# An antibody Fv against VPS28: reading the interface

The target is a vacuolar protein sorting-associated protein 28 (VPS28) homolog from Protostomia: MCKYKMDCPAALERIKEGRPITIKDDKMNISKSIADFVSLSITVMDKLRMDMHAVDQIYPDLKELYEIMSRLSILPSDFEGRDKVKCWIDKLDGMTASDVLSESESRQLVFDIESSYNAFDRVLHTSS

The starting binder is an antibody Fv: VH: EVQLVESGGGLIQPGGSLRLSCVVSGFTVSKYYMSWIRQAPGKGLEWVSVILREGWTFYADSVKGRFTISRDSSQNTLYLQMNSLRAEDTAVYYCARTYTPEPAWGQGTLVTVSS VL: DIQMTQSPSPLSASVGDRVTITCQASQDISNYLNWYQQKPGKAPKLLIHDATSLQAGVPSRFSGSGSGTDFTFTISSLQPEDIATYYCQQNKSASLTFGGGTKVEIK

The site is helical. One stretch of the target presents R107, Q108, V110, F111, E114, N118 and D121, with M45, L48, R49 and K84 nearby. Binder residues are marked VH or VL and numbered sequentially along each chain. All structures and binding outcomes here are predictions from modeled complexes, not measurements. Each variant is compared with the baseline, the best design so far.

## Around target F111

The first swap is VL A94Y, in CDR-L3, where alanine rests against target F111. Once it is made, the binder is predicted to grip more loosely than the baseline. The variant has no reliable pose, so its contacts are unknown, but a tyrosine ring may be too large for the space beside F111.

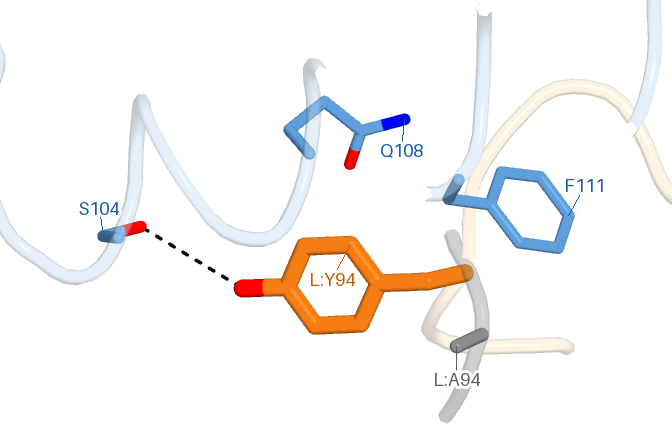
VL A94Y near target S104, Q108 and F111, with the old side chain gray, the new one orange and target residues blue. In every panel, a dashed line is a polar contact in that particular model; some don't hold up in repeat predictions, and the text doesn't count them.

VH Y33F removes a hydroxyl in CDR-H1. The tyrosine packs against target F111 and E114, and hydrogen-bonds to E114 and the backbone of E114 and S115. The prediction flags an affinity gain, and this variant becomes the baseline. Phenylalanine loses the hydrogen bonds but keeps the packing and extends it to target N118. Elsewhere, VH E54 meets target M45 and escapes a close like-charge approach to E114, while the VH T57 backbone bonds to target R107. Losing the hydroxyl may let the neighboring loop settle more comfortably.

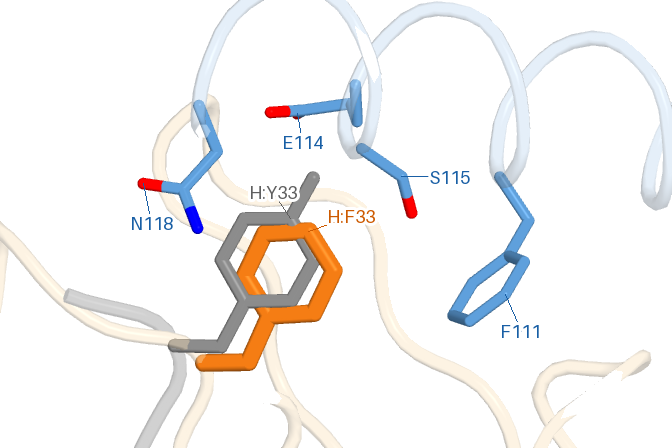
VH Y33F with target F111, E114, S115 and N118.

## CDR-H2 and its neighbors

VH W56Y/VL A94Y pairs the earlier VL swap, beside target F111, with replacement of a CDR-H2 tryptophan that lies across target L48, R49 and V110. In silico, the pair should lower affinity sharply. No trustworthy pose emerges. Tyrosine may cover less of this patch than tryptophan, but A94Y already carries a predicted cost, and W56Y is not tested alone.

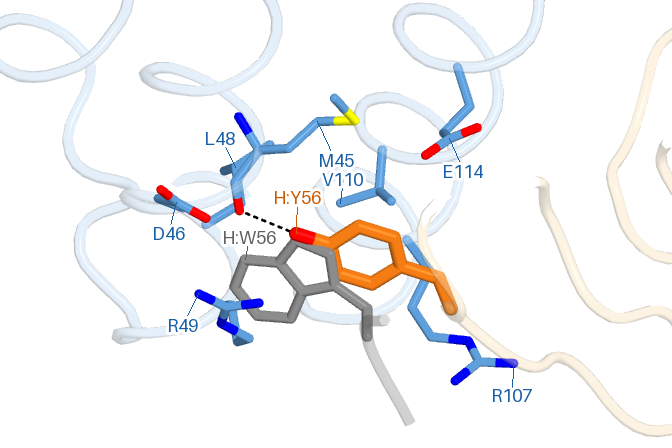
VH W56Y with target M45, D46, L48, R49, R107, V110 and E114.

VH R53Y replaces an arginine that packs against target N118 and D121, hydrogen-bonding to the first and forming a salt bridge with the second. Applied to the baseline, it is predicted to disfavor binding strongly. The model cannot place the variant with confidence. Tyrosine has no positive charge to offer D121, which is a likely reason.

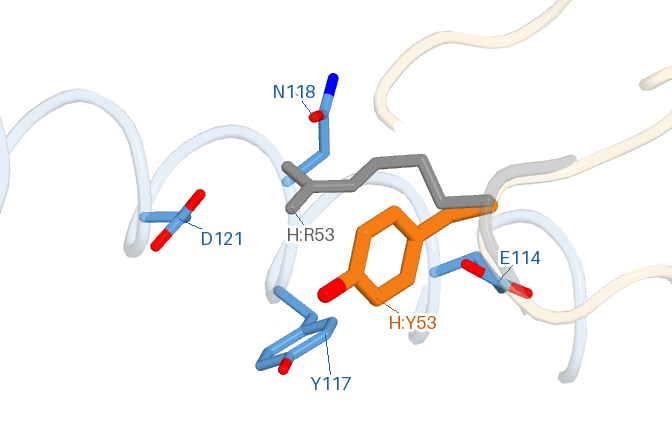
VH R53Y, laid onto the baseline pose, with target E114, Y117, N118 and D121.

VH F33L/E54D changes the ring that contacts target F111, E114 and N118, along with a glutamate that lies against target M45 and E114 and bonds through its backbone to R49 and E114. Versus the baseline, this variant is predicted to be much the weaker binder. Its pose is uncertain. Leucine gives up the flat aromatic face, and aspartate keeps the negative charge on a shorter arm; either could be responsible.

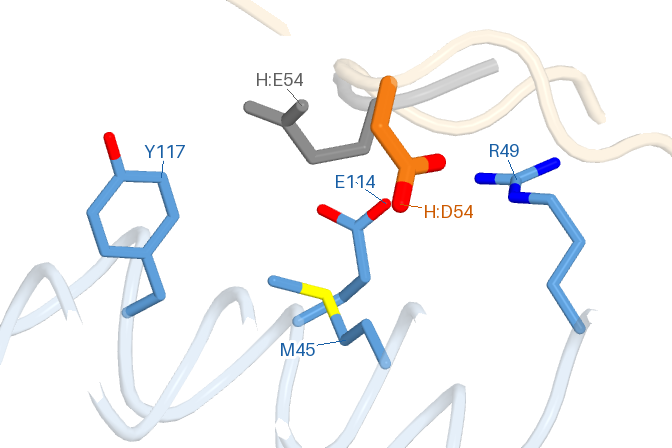
VH E54D, laid onto the baseline pose, with target M45, R49, E114 and Y117.

VH T57I alters a residue whose link to the target is a backbone hydrogen bond with R107. When it is introduced, predicted binding is weakened. The pose shifts, and isoleucine makes no consistent contact with the target. Isoleucine has the same backbone groups, so the effect is probably indirect, perhaps through the shape of the loop.

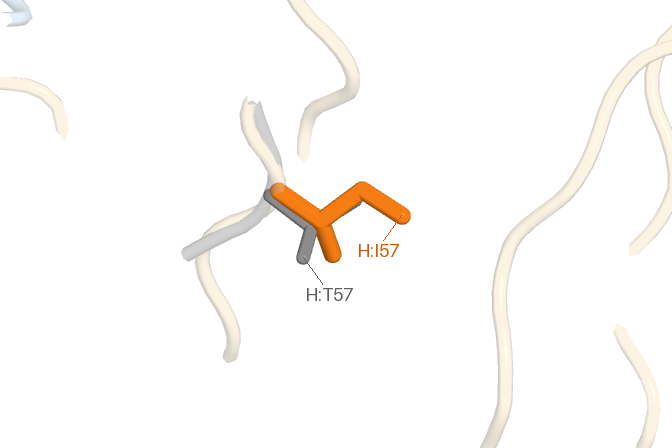
VH T57I, with no target residue close enough to be drawn.

## CDR-L1 and target K84

VL Y32K replaces a tyrosine that leans on target K84. With this swap, the binder is expected to hold the target far more loosely than the baseline does. No dependable pose is found. An aromatic ring can lie along the hydrocarbon part of a lysine, whereas another lysine plausibly brings repulsion, even with acidic target E80 in the vicinity.

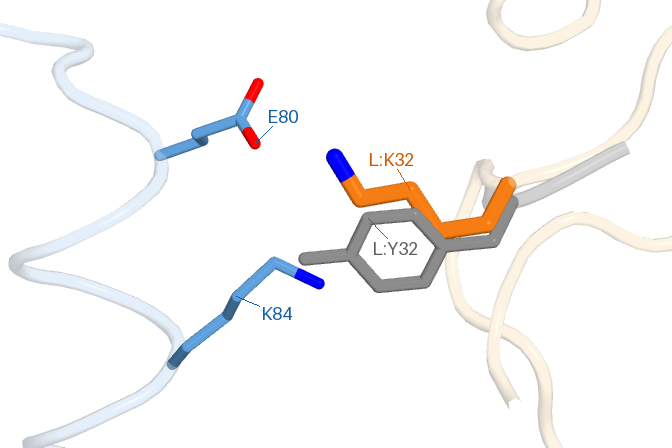
VL Y32K, laid onto the baseline pose, with target E80 and K84.

## CDR-H2 along the target helix

VH L52I exchanges a leucine, tucked against target F111 and E114, for its isomer. The prediction flags a large affinity loss. The complex has no convincing pose. Size and hydrophobicity hardly change, so shape is the likely issue: isoleucine branches closer to the backbone and may not fit the same space.

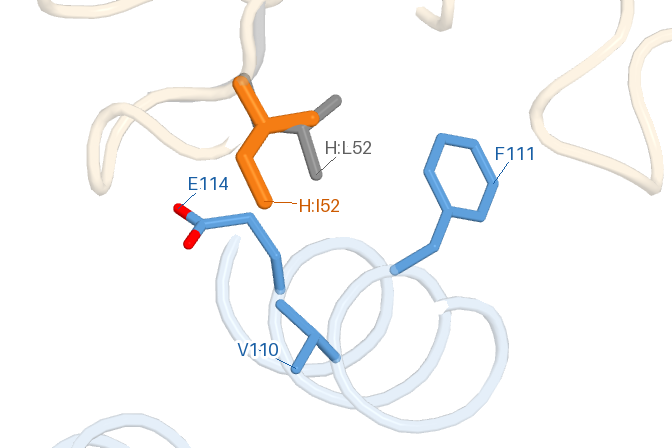
VH L52I with target V110, F111 and E114.

VH L52K/G55L replaces that same leucine and a glycine that only grazes target E114. In silico, affinity should fall steeply. The binding arrangement is again unresolved. Lysine might pair with E114, but it also puts a charge against F111, and glycine may allow a turn that leucine strains. The two effects cannot be separated.

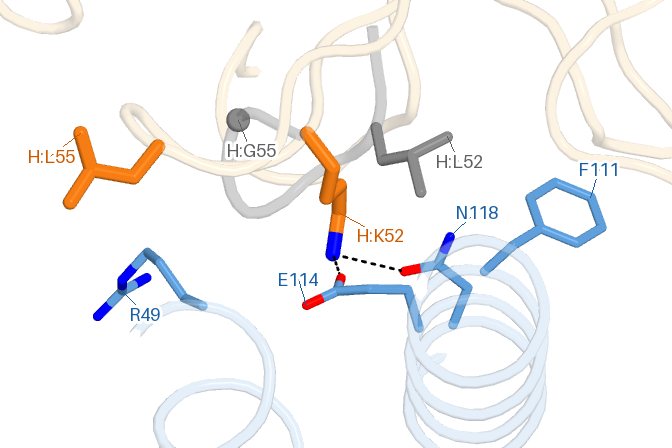
VH L52K/G55L with target R49, F111, E114 and N118.

VH R53T/W56R replaces both the arginine that engages target N118 and D121 and the tryptophan over target L48, R49 and V110. On the baseline, the pair is predicted to work heavily against binding. Without a reliable pose, we can only reason from chemistry. Threonine cannot form the salt bridge, and the new arginine would sit near target R49 and R107, so either swap could hurt.

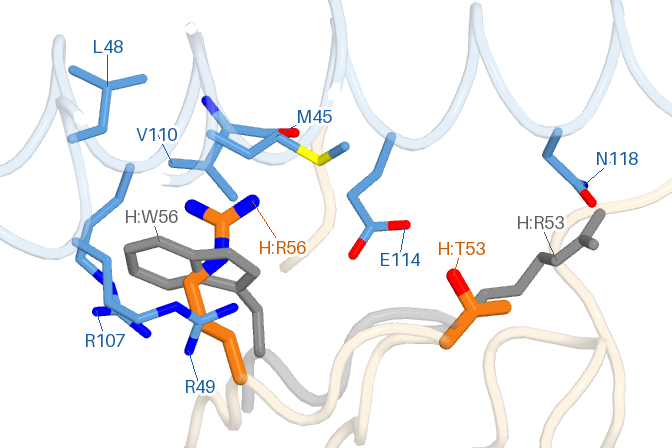
VH R53T/W56R, laid onto the baseline pose, with target M45, L48, R49, R107, V110, E114 and N118.

VH R53H puts histidine in place of the arginine paired with target N118 and D121. Next to the baseline, the variant is expected to be a far weaker binder. It does not settle into a clear pose. Histidine is shorter and mostly uncharged at neutral pH. Together with the tyrosine and threonine variants, this suggests that the position needs both reach and positive charge.

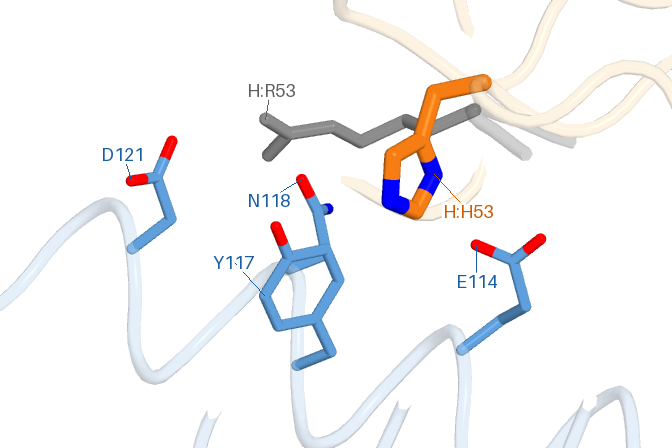
VH R53H, laid onto the baseline pose, with target E114, Y117, N118 and D121.

VH L52F puts a ring where leucine meets target F111 and E114. When it is introduced, modeled binding is greatly weakened. The variant cannot be placed reliably. Variants with isoleucine, lysine and phenylalanine here all fare badly, which points to a snug space that suits leucine's particular shape.

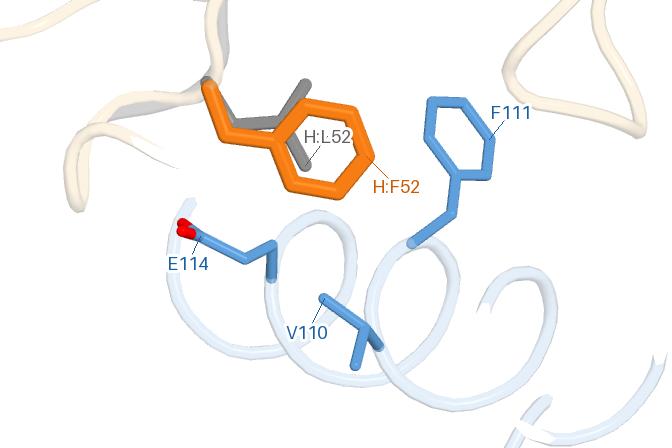
VH L52F, laid onto the baseline pose, with target V110, F111 and E114.

## Toward target M45, Q108 and R107

VH E54F/VL K92N changes both chains. The glutamate lies against target M45 and E114, with backbone bonds to R49 and E114, and the CDR-L3 lysine bonds through its backbone to target Q108. Once both swaps are made, the binder is predicted to grip far more tightly, and this variant becomes the baseline.

VH F54 packs against target M45, E114 and Y117, keeping the backbone bond to E114 but not to R49. VH R53 now also touches target Y117, while VH T57 loses its bond to R107. VL N92 keeps the backbone bond to Q108. Trading an acid beside target E114 for a ring that covers M45 and Y117 is a plausible explanation, though neither swap is tested alone.

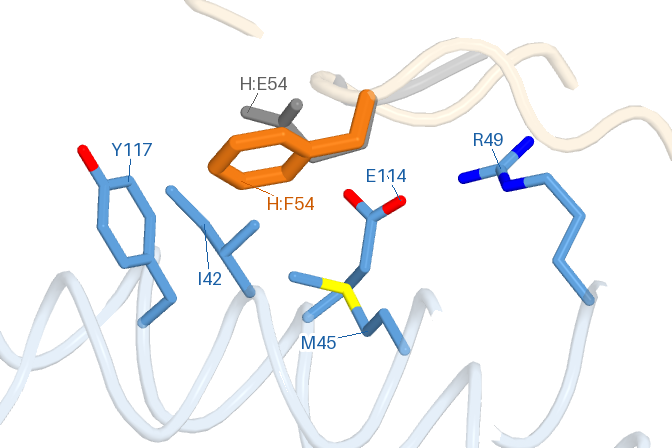
VH E54F with target I42, M45, R49, E114 and Y117.

VH F54S removes that ring from target M45, E114 and Y117, leaving VL N92 in place. The model flags a large affinity loss. Serine keeps the backbone bond to E114 and adds a side-chain hydrogen bond to it, but the packing disappears, as does the contact between VH R53 and target Y117. Serine is uncharged too, so the ring's surface appears to matter in its own right, and the added hydrogen bond does not compensate.

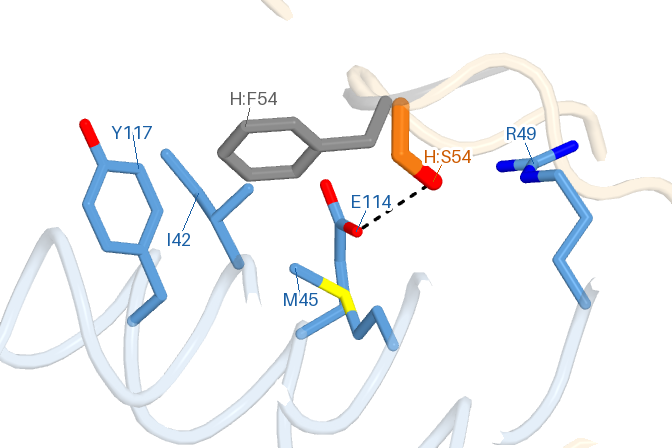
VH F54S with target I42, M45, R49, E114 and Y117.

VH F58P replaces a CDR-H2 ring that rests on target R107. In silico, it should reduce affinity greatly. Proline makes no lasting target contact, and VH W56 trades its contact with target R49 for one with R107. Lost aromatic packing against the arginine may be the cause, and proline may also distort the backbone.

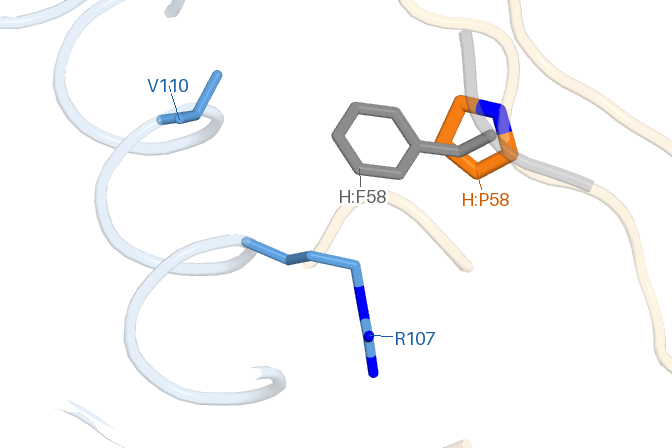
VH F58P with target R107 and V110.

## The whole interface

The best design carries VH Y33F/E54F and VL K92N. It is predicted to bind far better than the starting Fv, with moderate confidence in the modeled interface.

Its sequence is: VH: EVQLVESGGGLIQPGGSLRLSCVVSGFTVSKYFMSWIRQAPGKGLEWVSVILRFGWTFYADSVKGRFTISRDSSQNTLYLQMNSLRAEDTAVYYCARTYTPEPAWGQGTLVTVSS VL: DIQMTQSPSPLSASVGDRVTITCQASQDISNYLNWYQQKPGKAPKLLIHDATSLQAGVPSRFSGSGSGTDFTFTISSLQPEDIATYYCQQNNSASLTFGGGTKVEIK

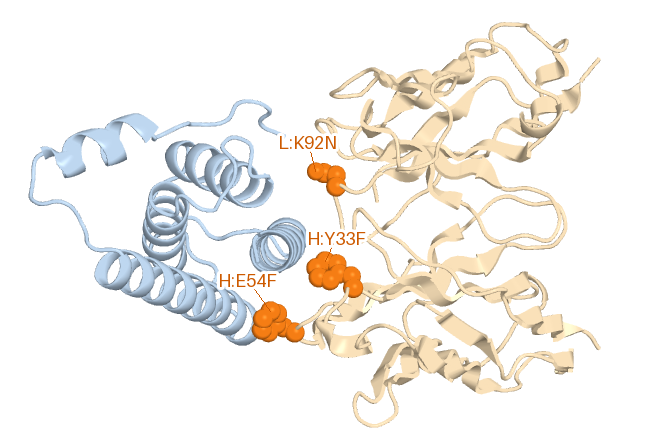
The final complex, with the target pale blue, the binder pale orange and side chains that differ from the start as orange spheres.

The predictions favor close, mostly nonpolar packing around target F111 and E114: phenylalanine over tyrosine at VH 33, leucine at VH 52 and small alanine at VL 94. VH Y99 also touches F111 but is untested. They favor an aromatic ring at VH 54 against target M45 and Y117, and arginine at VH 53 to reach N118 and D121. Around this core, they support keeping VH W56 on target R49 and V110, VH F58 on R107 and VL Y32 on K84, though W56 is only changed alongside other swaps. VL 92 holds target Q108 through its backbone, and its side-chain preference remains open.

The predictions argue against extra bulk or different branching beside target F111, lysine facing K84, loss of the charge that pairs with D121, and isoleucine at VH 57 or proline at VH 58. Near target E114, they favor well-fitted packing over additional hydrogen bonds.